Engineer: The target is a YdcF family protein from Chitinophaga solisilvae.

Target sequence: MKGIILCLGAPNDDAGNLSRQALDRLQTVAAIYRSNPDLQIACTGGKGIHFNNTALPHYIYAHRYLLQQEIPAAAFTFTVDSANTAEDFRLSAPHIHTLQPEVLIVLTSDFHIPRARLLHNKYTGYPRTLFWPAPSGISAEEMAQLLAHEQRAIAAIEKS

Starting minibinder: ESREELREFVREVARVFARWNELESNDGNPEDVIKLQQEFFDLAIRLGSIRWILVLADLQNGQDPAELKKLVSYWKKNPDEVALILEED

Predicted structure:
Amino acid sequence: MKGIILCLGAPNDDAGNLSRQALDRLQTVAAIYRSNPDLQIACTGGKGIHFNNTALPHYIYAHRYLLQQEIPAAAFTFTVDSANTAEDFRLSAPHIHTLQPEVLIVLTSDFHIPRARLLHNKYTGYPRTLFWPAPSGISAEEMAQLLAHEQRAIAAIEKS
Amino acid sequence: ESREELREFVREVARVFARWNELESNDGNPEDVIKLQQEFFDLAIRLGSIRWILVLADLQNGQDPAELKKLVSYWKKNPDEVALILEED
Repeated sequence: MKGIILCLGAPNDDAGNLSRQALDRLQTVAAIYRSNPDLQIACTGGKGIHFNNTALPHYIYAHRYLLQQEIPAAAFTFTVDSANTAEDFRLSAPHIHTLQPEVLIVLTSDFHIPRARLLHNKYTGYPRTLFWPAPSGISAEEMAQLLAHEQRAIAAIEKS
Repeated sequence: ESREELREFVREVARVFARWNELESNDGNPEDVIKLQQEFFDLAIRLGSIRWILVLADLQNGQDPAELKKLVSYWKKNPDEVALILEED
């Protein structure tokens, strides 16, 4: 197997509409896949009070978007029913270690990469991993707020 | 992989690797490192080559880029092909 793009889930609203963060990530997934169609795609994200309150797992909405972008269903490999980033990596670990991709591409929002790296190392620890930052379509003010939040979340993980 | 795709791959990899060596040798400032990282990911999409994705993975992890070494070895064994590609620039 050449490689897996592990796309970390982002919130959707109560109607199942993908957030800007989710769309930015999935648009980057689609661009990578179109230029490297031997890669496979694993979308994370189930349900959670602050994440997805709908009847379907988040990865269903992500798959629907990618199909609309003409990504074939054959490109999808596994999903995990995760409620947060730590679970993204903990639940994905057995799939990744069984499949043994030549490269694991961890794809998430640019501001989220430091926390994703920390949690990947803690719960998956796959040696051939590339962290791919998806560009965020947000203002500099919004980016500054998100980075401050991420800094606090990372500090909490490092104390645990 | 077409001959033109191989030439483009060779030129872009050589350019990025020369830039990377420059930054490593001179303790490059953070802004230049960020710009180079953006160029790496843009190139991975444009070239459509798993080889470049593997190079990026090695570089991000502080490893020798094994795929780049294979390319350099190919160049050493095929010097006339490399010279021809560079002359077209």

Analyst: All structures and binding changes here are computed predictions, not measurements.

Engineer: Does changing binder leucine 54 to proline gain or lose affinity?

Analyst: It loses a great deal of predicted affinity. Leu54, in the binder's third helix, rests on target Val103, and the variant has no reliable placement. Proline lacks a backbone amide hydrogen and probably disrupts the helix.

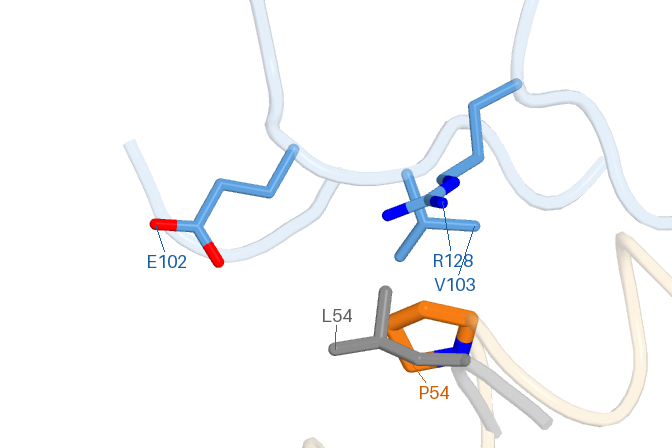
Leucine 54 to proline, with the old side chain gray, the new one orange, and target Glu102, Val103 and Arg128 blue. Here and below, any dashes link polar atoms that lie close in one sampled model; the discussion ignores those that don't recur across predictions.

Engineer: How do serine 49 to glycine, leucine 56 to arginine and aspartate 58 to alanine together compare with the start?

Analyst: Far behind in predicted binding, with no dependable bound structure. Binder Leu56 lay against target Leu130, where a charge may fit poorly, but no replacement is isolated.

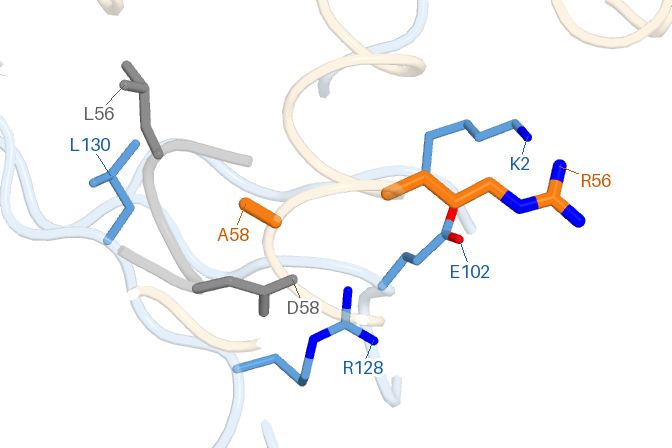
Leucine 56 to arginine and aspartate 58 to alanine, overlaid on the earlier pose, with target Arg128 and Leu130.

Engineer: Is binding better after glutamine 38 to asparagine, glycine 48 to lysine and isoleucine 50 to phenylalanine?

Analyst: Better, by prediction, so this becomes the reference we build on. Binder Asn38 gains a hydrogen bond to target Asp110, and binder Lys48 leans on target Ser35. Binder Phe50 keeps the backbone bond to target Asn36 and adds contact with target Lys2, Leu39, Glu102 and Val103. Binder Ile34 also engages. The broader coverage probably helps.

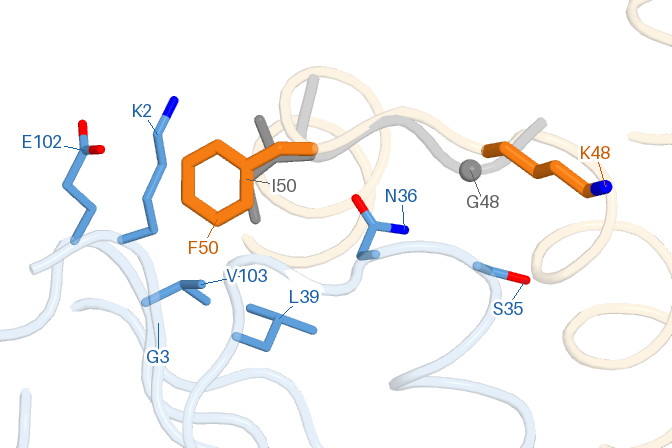
Isoleucine 50 to phenylalanine and glycine 48 to lysine, with target Ser35, Asn36, Leu39 and Val103.

Engineer: Would alanine 44 to valine with isoleucine 53 to leucine be worth keeping?

Analyst: Not especially; predicted binding barely changes. Both new side chains reach target Trp132, but binder residue 53 leaves target Asn36, Val103 and Ile105, perhaps an even trade.

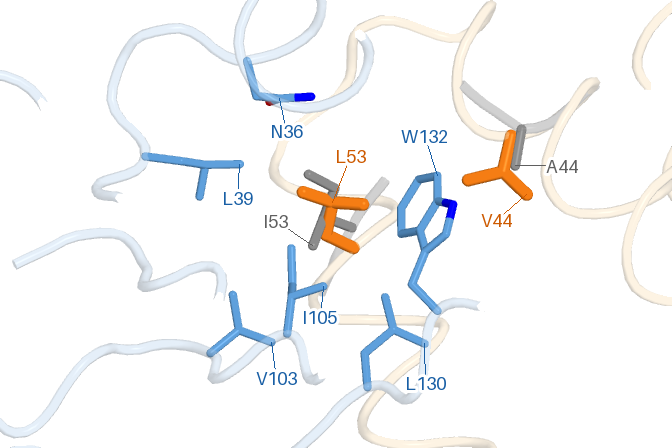
Isoleucine 53 to leucine and alanine 44 to valine, with target Val103, Ile105, Leu130 and Trp132.

Engineer: Tell me whether tryptophan 20 to tyrosine, glutamine 37 to glutamate and aspartate 58 to lysine gain or lose affinity.

Analyst: The variant loses predicted affinity. Binder residue 37 nearly lets go of target Pro133, and residue 58 loses its salt bridge to target Arg128. Binder position 20 stays off the interface. Which replacement matters is unresolved.

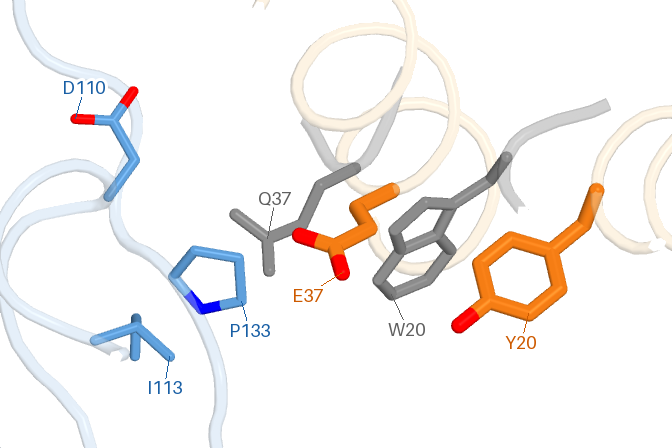
Glutamine 37 to glutamate and tryptophan 20 to tyrosine, with target Asp110, Ile113 and Pro133.

Engineer: How does glutamate 31 to isoleucine stack up against the reference?

Analyst: Roughly level in modelled binding. A hydrogen bond to the backbone of target Ala144 gives way to nonpolar contact with that residue, which may compensate. The reference stays.

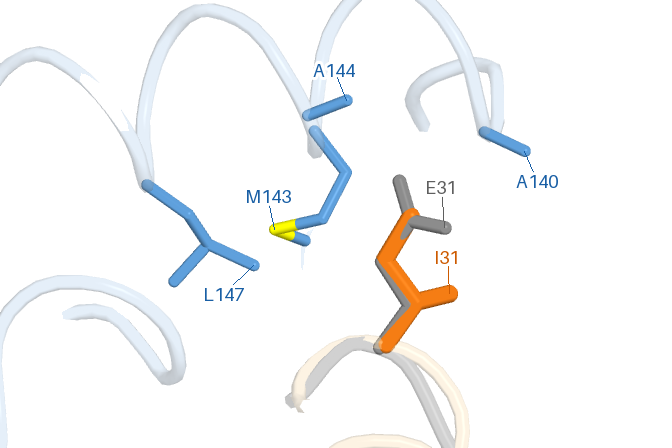
Glutamate 31 to isoleucine, with target Ala140, Met143, Ala144 and Leu147.

Engineer: Is binding better after isoleucine 53 to leucine, alanine 57 to isoleucine and aspartate 89 to arginine?

Analyst: Yes, it is predicted to be, and all three carry forward. Binder Ala57 only grazed target Val103, Arg128, Thr129 and Leu130; the larger isoleucine settles against them, plausibly filling a gap. Binder Leu53 meets target Leu39, Val103 and Ile105, while binder Arg89 makes no lasting contact. Binder Asp58 loses its salt bridge, which therefore seems dispensable.

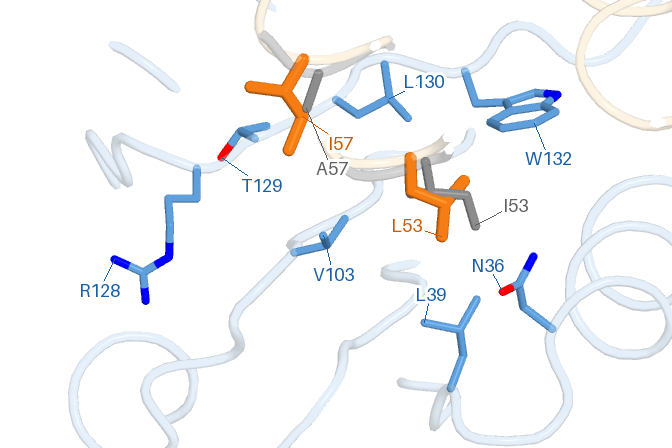
Isoleucine 53 to leucine and alanine 57 to isoleucine, with target Leu39, Val103, Arg128 and Leu130.

Engineer: Would glutamate 87 to alanine be worth adopting?

Analyst: Not especially; computed binding hardly moves. Neither side chain engages the target from the binder's fifth helix.

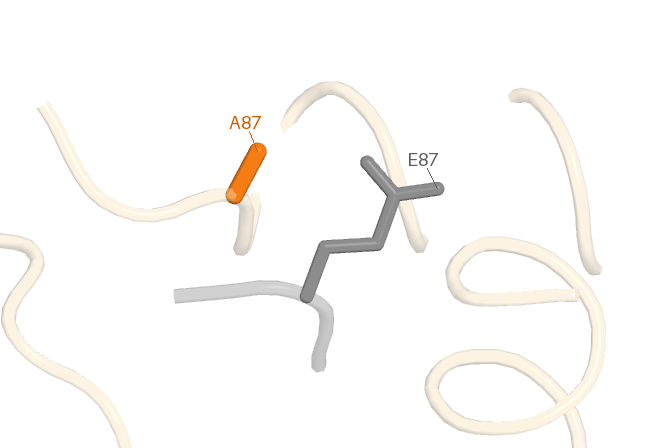
Glutamate 87 to alanine, with the old binder overlaid on the new pose and no target residue nearby.

Engineer: Does glycine 62 to isoleucine gain or lose affinity?

Analyst: It gains predicted affinity and joins the reference. The contacts don't explain why: this loop position has no stable target contact before or after, and binder Phe41 loses touch with target Leu130.

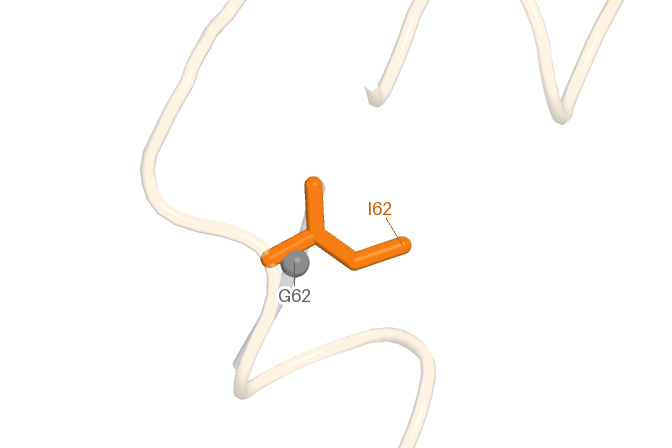
Glycine 62 to isoleucine, with no target residue close enough to draw.

Engineer: How does phenylalanine 41 to tyrosine with isoleucine 45 to phenylalanine compare?

Analyst: Far behind the reference in predicted binding. Binder Tyr41 adds a hydrogen bond to the backbone of target Phe131. Binder Phe45 still covers target Ala31, Ile32 and Trp132, but the binder's backbone bonds to target Ser35 and Asn36 disappear. Extra bulk on the second helix may push that edge away.

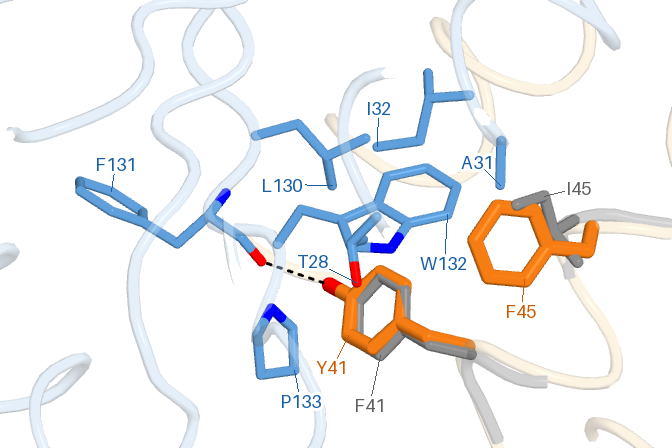
Isoleucine 45 to phenylalanine and phenylalanine 41 to tyrosine, with target Ala31, Ile32, Phe131 and Trp132.

Engineer: Is binding better after glutamate 1 to methionine and asparagine 61 to lysine?

Analyst: Better, as modelled, and both are kept. Binder Asn61 only brushed target Pro127, whereas the longer lysine hydrogen-bonds to its backbone. Binder residue 1 stays off the target, though its contribution cannot be separated.

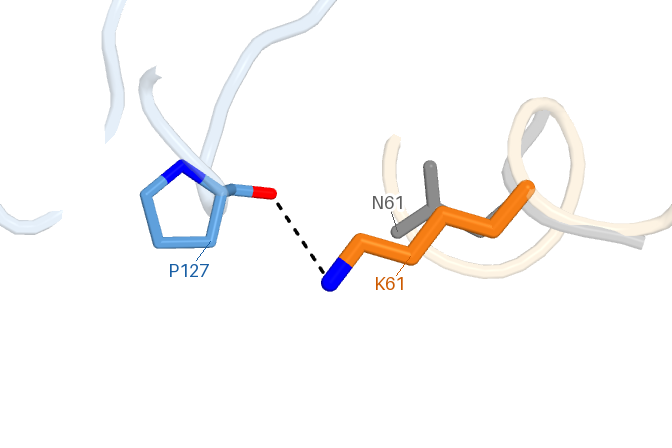
Asparagine 61 to lysine, with target Pro127.

Engineer: Would proline 30 to glutamine, alanine 44 to valine and leucine 54 to lysine be worth keeping?

Analyst: No, predicted binding declines sharply, although binder Lys54 forms a salt bridge with target Glu102 and binder Val44 meets target Trp132. Binder residue 30 remains marginal, while binder Glu31 and Gln37 lose their holds on target Ala144 and Pro133. The second helix may shift, or lysine may suit target Val103 less well than leucine.

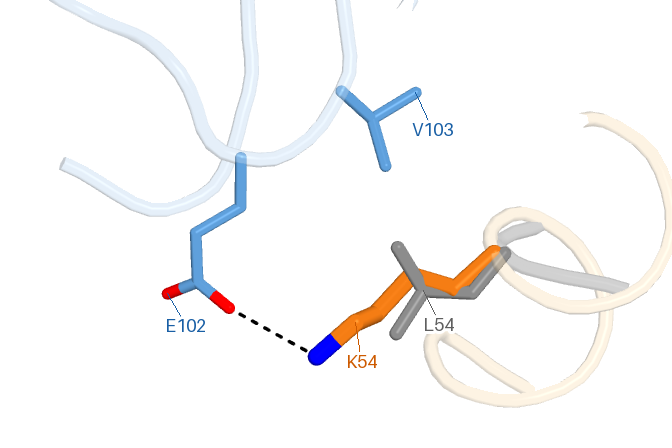
Leucine 54 to lysine, with target Glu102 and Val103.

Engineer: Does glutamate 31 to tryptophan with lysine 48 to tyrosine gain or lose affinity?

Analyst: It is predicted to lose heavily. Binder Trp31 lies on target Ala140 and Met143, giving up the bond to target Ala144, and binder residue 48 still touches target Ser35. Isoleucine lost that bond harmlessly, so aromatic bulk at either position is a likelier cause.

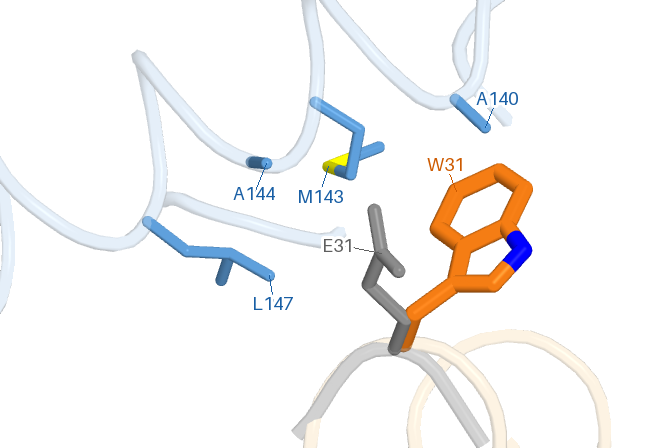
Glutamate 31 to tryptophan, with target Ala140, Met143 and Ala144.

Engineer: How does glutamate 31 to isoleucine fare against the present reference?

Analyst: Roughly level again in predicted binding. Contact with target Ala140 and Ala144 replaces the hydrogen bond. Glutamate stays.

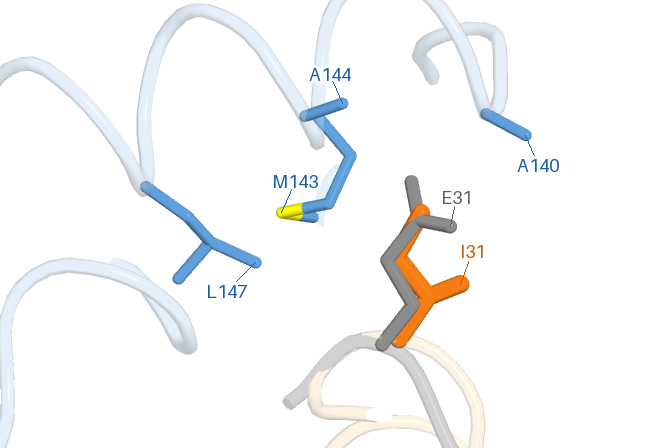
Glutamate 31 to isoleucine, with target Ala140 and Ala144.

Engineer: Is binding better after isoleucine 45 to leucine?

Analyst: Not better; about unchanged, by prediction. Leucine, similarly sized and nonpolar, preserves the contacts with target Ala31, Ile32 and Trp132 and the backbone bond to target Ser35. It is not adopted.

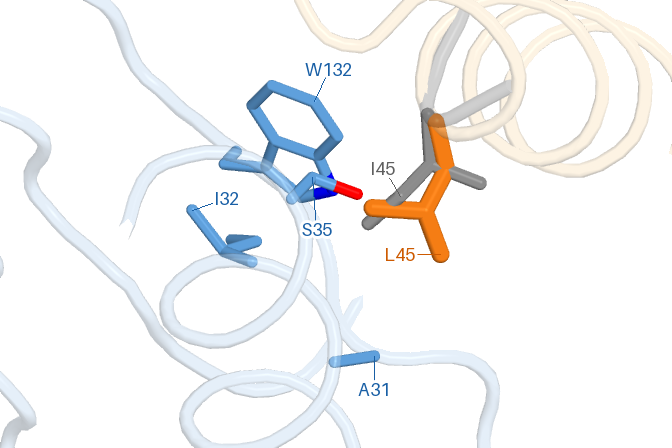
Isoleucine 45 to leucine, with target Ala31, Ile32, Ser35 and Trp132.

Engineer: Would glutamine 37 to aspartate, leucine 54 to glycine and isoleucine 57 to threonine be worth adopting?

Analyst: No, expected binding falls steeply. Binder residues 54 and 57 both release target Val103, residue 57 also leaves target Leu130, and residue 37 scarcely reaches target Pro133. The smaller side chains probably bury less nonpolar surface, and glycine may loosen the helix.

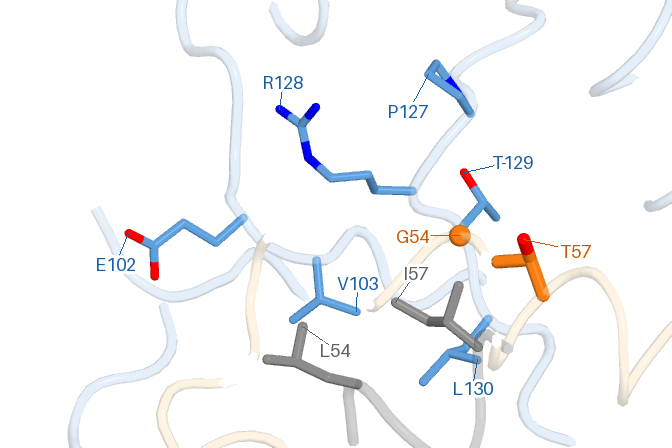
Isoleucine 57 to threonine and leucine 54 to glycine, with target Val103, Arg128, Thr129 and Leu130.

Engineer: Do glutamate 31 to glutamine, lysine 48 to serine and lysine 61 to arginine gain or lose affinity?

Analyst: Neither; predicted affinity is about the same, and the reference stands. Binder Gln31 bonds to the target backbone at Ala140 instead of Ala144, binder Ser48 hydrogen-bonds to target Ser35, and binder Arg61 retains the bond to target Pro127. These polar alternatives seem to do comparable work.

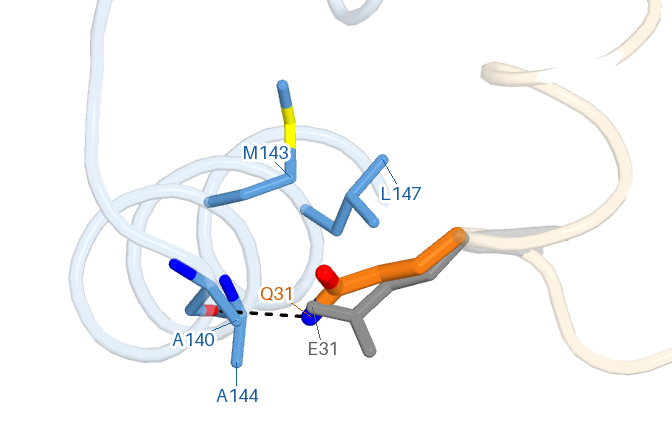
Glutamate 31 to glutamine, with target Ala140, Met143 and Ala144.

Engineer: How does glutamate 22 to aspartate stack up?

Analyst: Roughly level in computed binding, so it is not kept. This first-helix position retains its charge and stays clear of the target.

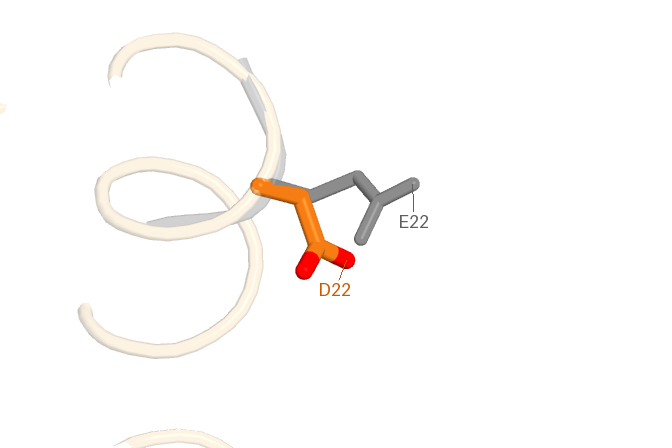
Glutamate 22 to aspartate, with no target residue nearby.

Engineer: Which design is best overall?

Analyst: The reference that took on Met1 and Lys61, which also carries Asn38, Lys48, Phe50, Leu53, Ile57, Ile62 and Arg89. It is predicted to bind far better than the start, with a confidently modelled interface.

Final sequence: MSREELREFVREVARVFARWNELESNDGNPEDVIKLQNEFFDLAIRLKSFRWLLVLIDLQKIQDPAELKKLVSYWKKNPDEVALILEER

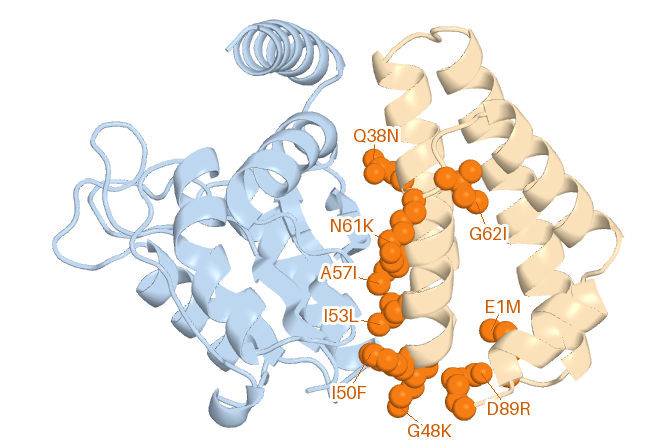
The final complex, with the target pale blue, the binder pale orange and side chains that differ from the start as orange spheres.

Engineer: What does this target want from a binder?

Analyst: The predictions favor nonpolar coverage from two helices. On the binder's second helix, Phe41 meets target Trp132 and Pro133, isoleucine or leucine at 45 covers target Ala31, Ile32 and Trp132, and Ile34 reaches target Phe111, Met143 and Leu147. On its third, Phe50, Leu53, Leu54, Leu56 and Ile57 cover the target strands around Val103, Ile105 and Leu130.

Around that core, they favor hydrogen-bonding side chains: binder Asn38 to target Asp110, binder Gln60 to the backbone of target Phe131, and lysine or arginine at 61 to that of target Pro127. Binder Ile62 is favored for no evident reason.

They disfavor proline at binder position 54. With less certainty, because replacements came together, they also disfavor charged or smaller residues in the third helix's nonpolar face, acidic residues at 37, enlarging 41 and 45 together, and paired aromatics at 31 and 48. An added hydrogen bond or salt bridge does not ensure better predicted binding when other contacts slip.